# Mutating a minibinder against a Shinella tail assembly chaperone

The surface this binder covers is mostly helical, a patch of valine, alanine, methionine and isoleucine bordered by charged and polar side chains. It belongs to the tail assembly chaperone E/41/14-like protein from Shinella. The binder, 82 residues long, meets it mainly with its third and fourth helices and the adjoining loops.

Target sequence: MTTYTLKTPVEHNNKTYSTLTFRTAKVGDLMVVDAVKGEMTQSVAIIAAIADVPIQVIKGMDLLDFKGASEAAAPFLAGFEESTATGSTS

Starting binder: SRDRRAAREALREVLRYLREAEDDDAVNLIAVLRRLAEAMARRGVSKELILYVVGKIFEEAQDLDRKEDIARVFRRAIEELQ

Predicted starting complex, target first:
């Protein structure tokens, strides 16, 4: 279990989000992401899924925090990255 | 069609779950849609219909976080799959 601390906390629905804690992606998460249109929106959706927060929280993050969170989440998305074949060895 | 009926049954299953959820805190739409996708897959719904239904609900509900508002989107999806 990996935790990322936001440099700029996000407020949503009267709650402040200062940390994200990632779990391993489930097949159902990937099915949802596959249904989402747009590469950026898919990236936002998968992070929201494995961090178990409303998608509005991820949408409200500073870009630097989003990049940092995405890097911290990468080990939990290994199956997703393999299915997209981005950066994979041939 | 059988595919559409199975999809409607999965939607009703998740709608019951959503109605039974606590009213505090915002609903996590992505977690609800994961449950829907899994329920549809268990019922043998085609991947094409799963992607269509889940994607449509996401587009209509992505800015909603109240269970009543999300439930309304689910009920509309059931009507459209008649």
């Amino acid at each position: 279990m990996t935790t990322y601390t936001l440099k700029t906390p996000v407020e949503h629905n009267n709650k402040t989000y200062s940390t994200l804690t990632f779990r391993t992606a489930k097949v159902g998460d990937l099915m949802v992401v596959d249904a989402v249109k747009g590469e950026m929106t898919q990236s936002v959706a998968i992070i929201a899924a494995i961090a178990d927060v409303p998608i509005q929280v991820i949408k409200g993050m500073d870009l630097l925090d989003f990049k940092g969170a995405s890097e911290a989440a990468a080990p939990f998305l290994a199956g997703f990255e393999e299915s997209t074949a981005t950066g994979s060895t041939s | 069609s059988r595919d559409r009926r199975a999809a409607r049954e999965a939607l009703r299953e998740v709608l019951r779950y959503l109605r039974e959820a606590e009213d505090d805190d915002a609903v996590n739409l992505i977690a609800v849609l994961r449950r829907l996708a899994e329920a549809m897959a268990r019922r043998g719904v085609s991947k094409e219909l799963i992607l269509y239904v889940v994607g449509k609900i996401f587009e209509e509900a992505q800015d909603l976080d109240r269970k009543e508002d999300i439930a309304r989107v689910f009920r509309r999806a059931i009507e459209e799959l008649q």

All structures and binding effects here are computed rather than measured, and may be mistaken. Each mutant is built on and compared with the reference, the best design up to that point. Mutations are always in the binder.

## A26->E

What does glutamate do in place of alanine 26, in helix 2?

A26->E leaves predicted binding about the same. Alanine rests against target N13, whereas glutamate forms a salt bridge with target K15, hydrogen-bonds to Y17 and touches P54. Meanwhile, binder D65 loses its hydrogen bond to target H12. That loss, or the cost of drawing charged groups out of water, may offset the gains. The starting design remains the reference.

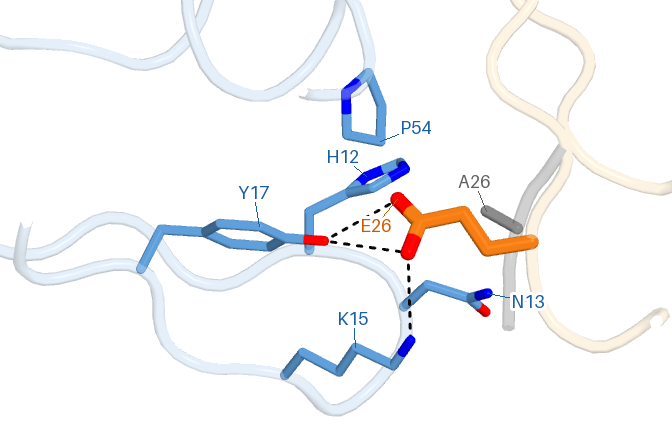
A26->E near target H12, N13, K15, Y17 and P54, with the old side chain gray, the new one orange and target residues blue. In every panel, a dashed line is a polar contact in that particular model; a bond that most other predictions lack is treated as absent in the text.

## E38->D + L51->Y + D63->K

How do a shorter acid, an aromatic ring and a reversed charge fare together?

E38->D + L51->Y + D63->K is a far poorer predicted binder. Aspartate 38 no longer reaches target G28, and lysine at loop position 63 gives up the salt bridge to target K59. Tyrosine 51 lies against target D34 and A35, as leucine does, while binder A37 comes away from target M31. The broken charge pair is a plausible cause, though its share cannot be separated. None of the mutations is kept.

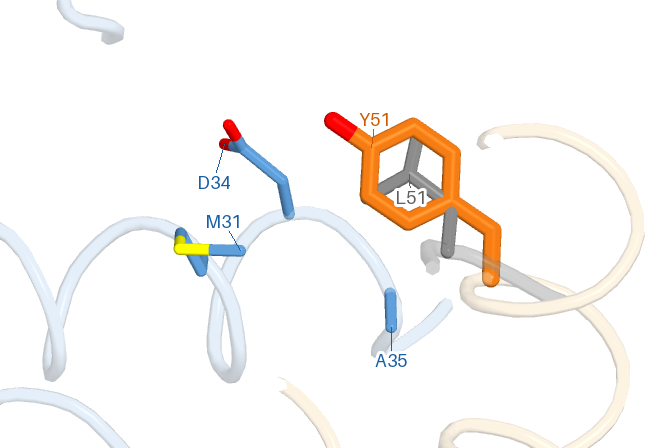
L51->Y beside target M31, D34 and A35.

## I30->M

What follows when isoleucine 30, in helix 3, becomes methionine?

I30->M is computed to be favorable. Isoleucine contacts target A49, and methionine keeps that contact while extending to V32 and A45. Its longer, unbranched chain probably fits this nonpolar patch more fully. This mutant becomes the reference.

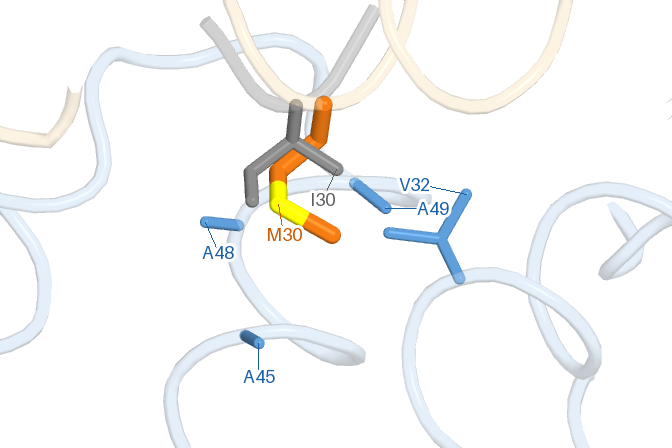
I30->M among target V32, A45, A48 and A49.

## A6->R + L51->K

What is the effect of adding positive charges to helices 1 and 4?

A6->R + L51->K is predicted to stabilize the complex. Position 6 has no lasting contact with the target as either residue. At 51, leucine touches target D34 and A35, and lysine retains only A35. These contacts do not explain the gain, and neither mutation can be credited alone. Both enter the reference.

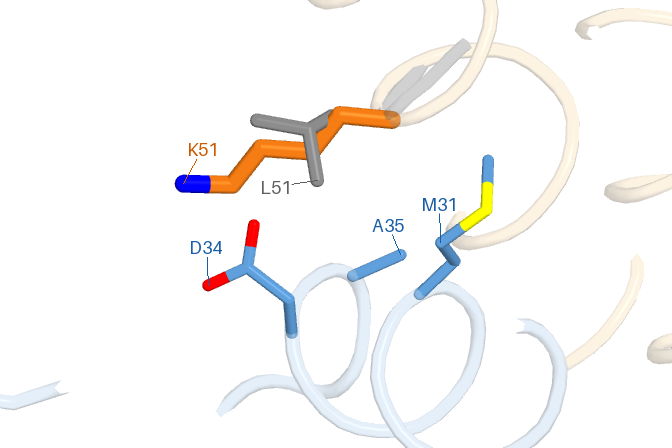
L51->K beside target M31, D34 and A35.

## F58->V

Can valine stand in for phenylalanine 58, in helix 4?

F58->V is computed to be strongly unfavorable. The ring spans target V36, T41 and I55, but valine reaches only V36, probably leaving hydrophobic surface uncovered. Binder M30 picks up target I55 and binder Q62 gains a backbone hydrogen bond to target Q56, without making up the difference. Phenylalanine stays.

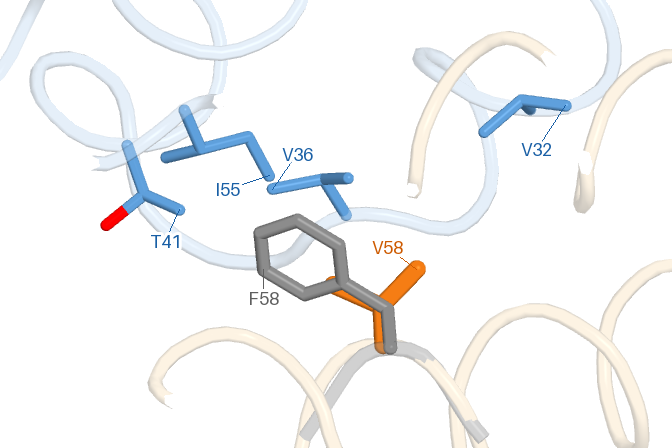
F58->V with target V32, V36, T41 and I55.

## A37->G

What happens when alanine 37, in helix 3, gives way to glycine?

A37->G yields a poorer predicted binder. The alanine methyl group sits against target M31, which glycine only grazes. Glycine also tends to loosen helices, so both packing and helix stability may suffer. The reference keeps alanine.

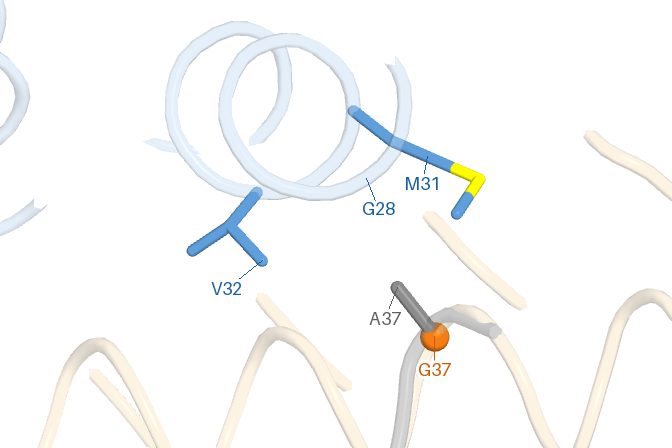
A37->G near target G28, M31 and V32.

## F58->E + E59->I

What if neighbors in helix 4 trade character, with 58 turning acidic and 59 hydrophobic?

F58->E + E59->I is predicted to destabilize the complex greatly. Glutamate 58 keeps target V36 but loses T41 and I55, and it brings a charge to a largely nonpolar site. Isoleucine 59 settles against target K37, which the original glutamate hardly reaches. The resemblance to F58->V suggests that losing the ring is a major cost. Both mutations are dropped.

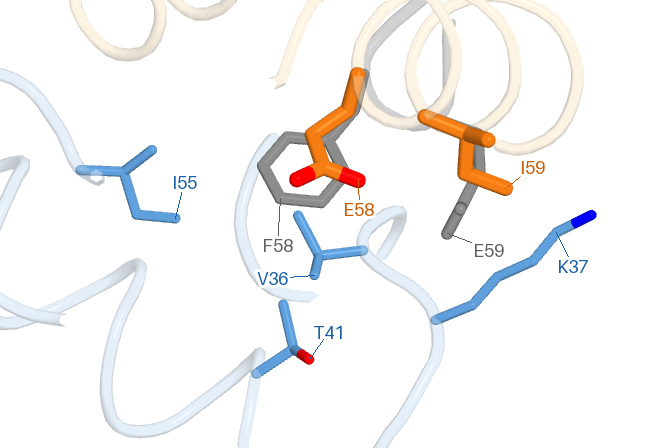
F58->E + E59->I with target V36, K37, T41 and I55.

## N28->S + R34->L

How does the binder respond to serine at loop position 28 and leucine at 34, in helix 3?

N28->S + R34->L makes a much poorer predicted binder. Serine lacks the hydrogen bond that asparagine makes to target D52. Arginine 34 forms a salt bridge with target D29, despite lying near the target's positive R23 and K26. Leucine still touches target G28 and D29 but cannot pair with the charge. Either polar loss could matter, as could the parting of binder A37 from target M31. The reference is unchanged.

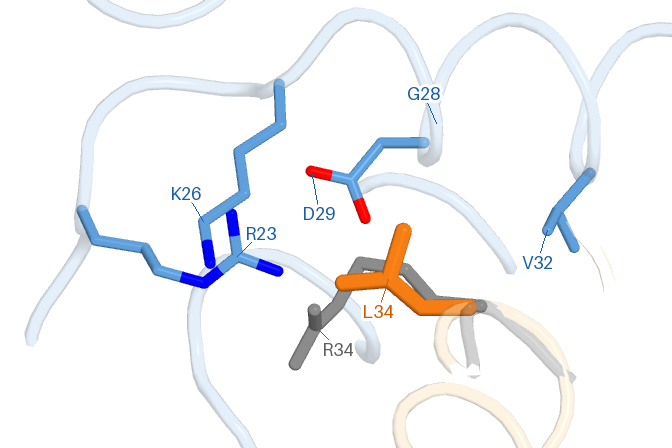
R34->L with target R23, K26, G28, D29 and V32.

## I50->V

Does trimming one carbon from isoleucine 50, in helix 4, make a difference?

I50->V is computed to be roughly neutral. Valine gives up the contact with target M31, while binder K51 gains one with target D34. The isoleucine contact may be worth little, or the changes may cancel. The reference retains isoleucine.

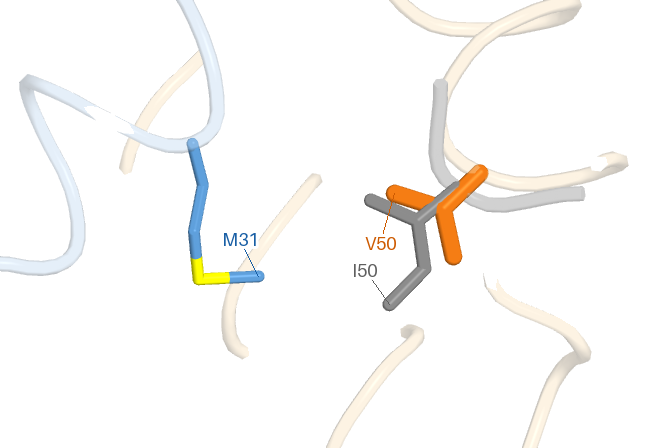
I50->V beside target M31.

## R34->N + A37->I + D65->P

What comes of asparagine at 34, isoleucine at 37 and a loop proline at 65?

R34->N + A37->I + D65->P is computed to be highly unfavorable. Asparagine hydrogen-bonds to target D29 in place of the salt bridge. Isoleucine 37 touches target V32 as well as M31, but binder I50 loses M31. Position 65 only skims the target before and after. A neutral hydrogen bond may be a weak substitute for the charge pair, although crowding at 37 or a stiffer loop could contribute. Nothing is carried forward.

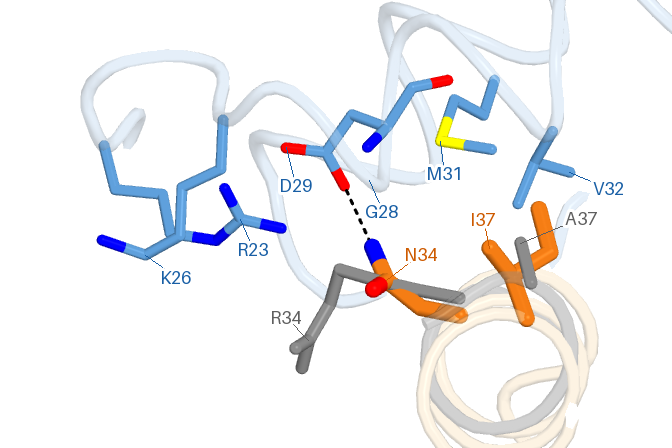
R34->N + A37->I with target R23, K26, G28, D29, M31 and V32.

## R34->S + L64->P

How does serine at 34 fare alongside proline at loop position 64?

R34->S + L64->P is predicted to destabilize the complex severely. Serine hydrogen-bonds to the side chain and backbone of target D29, but the salt bridge is gone. Proline, which has no amide hydrogen, loses the backbone hydrogen bond that leucine 64 makes to target Q56, and binder Q62 lets go of target K59. The damage may come from helix and loop alike, and both mutations are discarded.

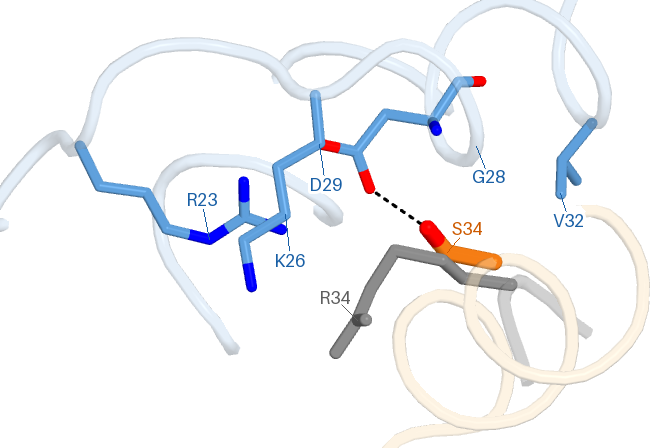
R34->S near target R23, K26, G28, D29 and V32.

## R34->E + A37->D + E59->Y

What do acids at 34 and 37 do when combined with tyrosine at 59?

R34->E + A37->D + E59->Y is a far poorer predicted binder. Glutamate 34 faces target D29 with a like charge, presumably turning attraction into repulsion. Aspartate 37 sets a charge against the nonpolar target M31, which binder I50 no longer touches. Tyrosine 59 finds no stable partner. Both acids look ill suited to their surroundings, though neither is tested alone. The reference stands.

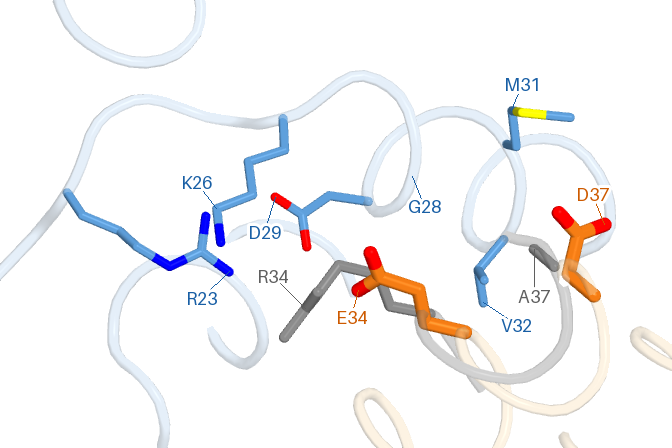
R34->E + A37->D with target R23, K26, G28, D29, M31 and V32.

## M30->F + R34->L + V54->W

How does the interface take aromatic rings at 30 and 54, together with leucine at 34?

M30->F + R34->L + V54->W is computed to be very unfavorable. The mutant cannot be placed reliably on the target, so its contacts are unknown. In the reference, binder M30 and V54 both lean on target V32 and nearby alanines. Large rings may not fit there, and leucine cannot form the salt bridge to target D29, but these explanations are conjecture. The mutant is set aside.

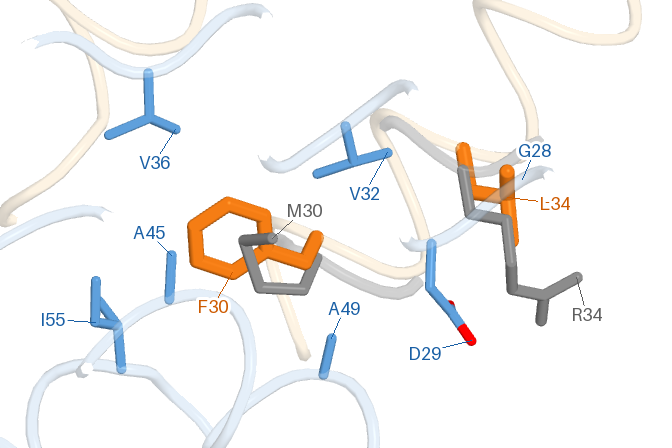
M30->F + R34->L with target G28, D29, V32, V36, A45, A49 and I55.

## A37->K + F58->A + E59->G

What results from lysine at 37, with alanine and glycine at 58 and 59?

A37->K + F58->A + E59->G is predicted to destabilize the complex by a wide margin. Alanine 58 holds only target V36, losing T41 and I55. Lysine 37 lies across target M31 and V32, while binder R34 shifts off target K26 and G28, and binder I50 leaves M31. Glycine 59 makes little contact and may weaken helix 4. The missing ring is a likely contributor, and none of these mutations is retained.

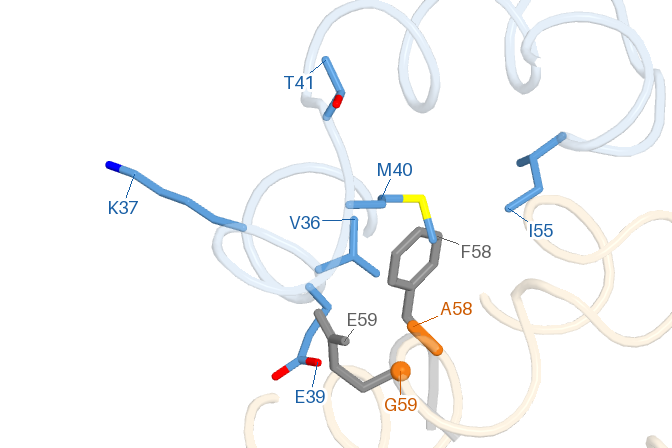
F58->A + E59->G near target V36, K37, E39, M40, T41 and I55.

## E38->K

What does reversing the charge at 38, in helix 3, do?

E38->K is computed to be unfavorable. Glutamate rests on target G28, whereas lysine makes no persistent contact, and binder L64 loses its backbone hydrogen bond to target Q56. Aspartate at 38 also loses G28 in the earlier combination, so glutamate's shape may matter as well as its charge. Glutamate remains in the reference.

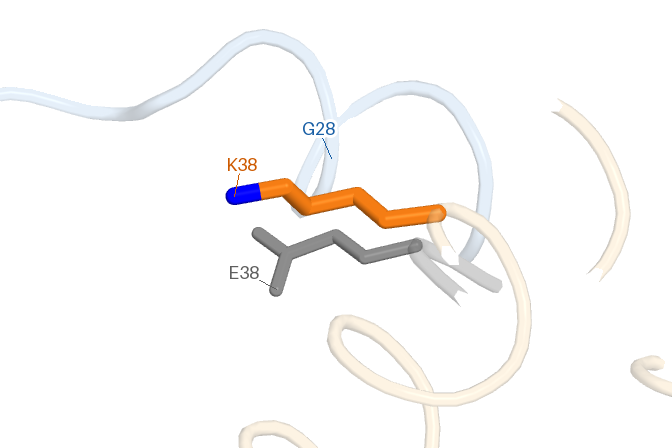
E38->K beside target G28.

## N28->L + A31->Q + K51->D

How do leucine at 28, glutamine at 31 and aspartate at 51 work together?

N28->L + A31->Q + K51->D is a better predicted binder. Leucine trades the hydrogen bond to target D52 for packing along D52, V53 and P54. In helix 3, alanine 31 scarcely reaches target D52, but glutamine hydrogen-bonds to target R23, D52 and the backbone of A49. Aspartate 51 only brushes target M31 and A35, where lysine rests on A35. The new contacts at 28 and 31 seem the likeliest source of the gain, though no mutant separates them. All three mutations join the reference.

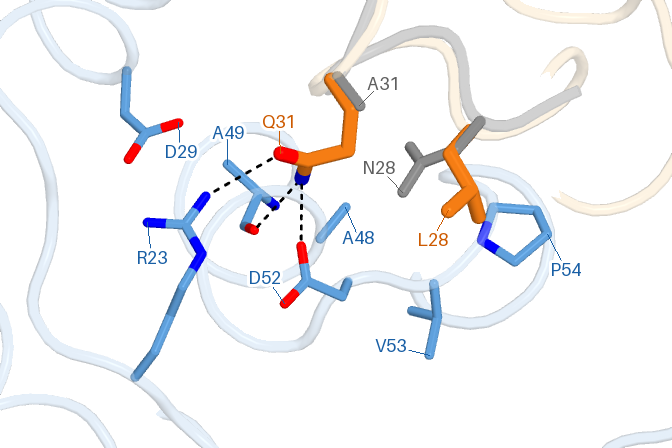
N28->L + A31->Q with target R23, D29, A48, A49, D52, V53 and P54.

## F58->L

Can leucine, a sizeable hydrophobic residue, take the place of phenylalanine 58?

F58->L is predicted to destabilize the complex sharply. In this reference the ring contacts target V36, T41, A45 and I55, and leucine keeps only V36. As with valine, hydrophobicity alone appears insufficient, and the site seems to need the ring's reach and flat shape. Phenylalanine is retained.

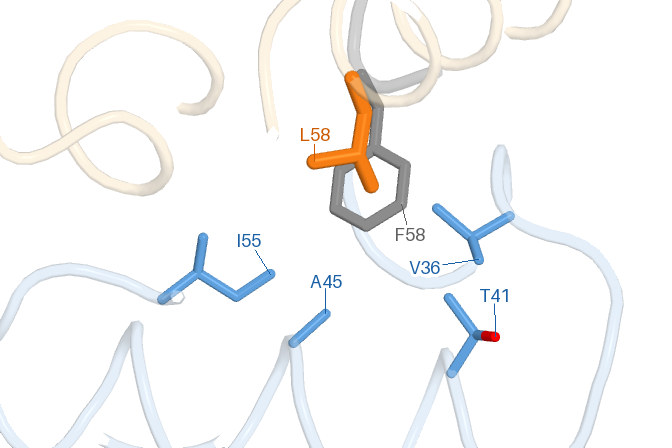
F58->L with target V36, T41, A45 and I55.

## The resulting design

The best design overall carries A6->R + N28->L + I30->M + A31->Q + L51->D. It is a far better predicted binder than the start, and its interface is modelled with confidence.

Final binder: SRDRRRAREALREVLRYLREAEDDDAVLLMQVLRRLAEAMARRGVSKELIDYVVGKIFEEAQDLDRKEDIARVFRRAIEELQ

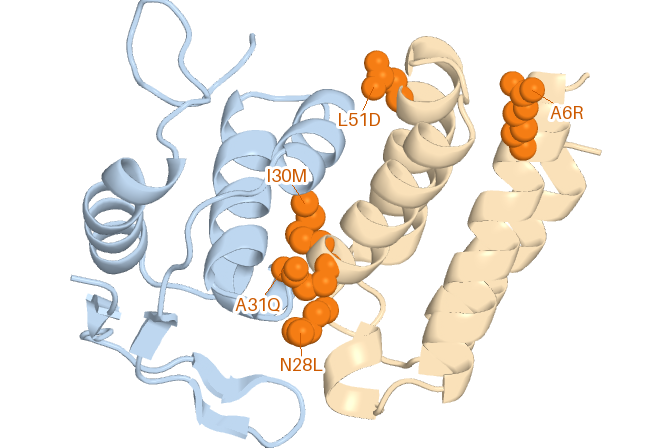
The whole final complex, with the target pale blue, the binder pale orange and side chains that differ from the start as orange spheres.

## What does this target want from a binder?

The predictions favor a closely fitted hydrophobic center. The clearest evidence, from single mutations, supports phenylalanine at binder 58, spanning target V36, T41, A45 and I55, and flexible methionine at 30, over target V32, A45, A48 and A49. Alanine at 37 is preferred to glycine against target M31. Binder L33 and V54 complete the packing around target V32, though neither is varied alone.

Around that center, the favored design pairs binder R34 with target D29, binder Q62 and D63 with target K59, and the backbone of binder L64 with target Q56, while binder E38 covers target G28. Every mutant lacking R34 is a far poorer predicted binder, although each carries other mutations too. Leucine at 28 and a hydrogen-bonding glutamine at 31 are favored as part of a set with aspartate at 51. Positions 26 and 50 tolerate the replacements tried, and either charge at 51 appears in an improved mutant.

The predictions argue against smaller side chains at 58, glycine at 37 and lysine at 38. With less certainty, since the evidence comes from combinations, they also discourage breaking the salt bridges, placing acids against target D29 or the nonpolar patch, putting proline at 64, and crowding 30 and 54 with aromatic rings.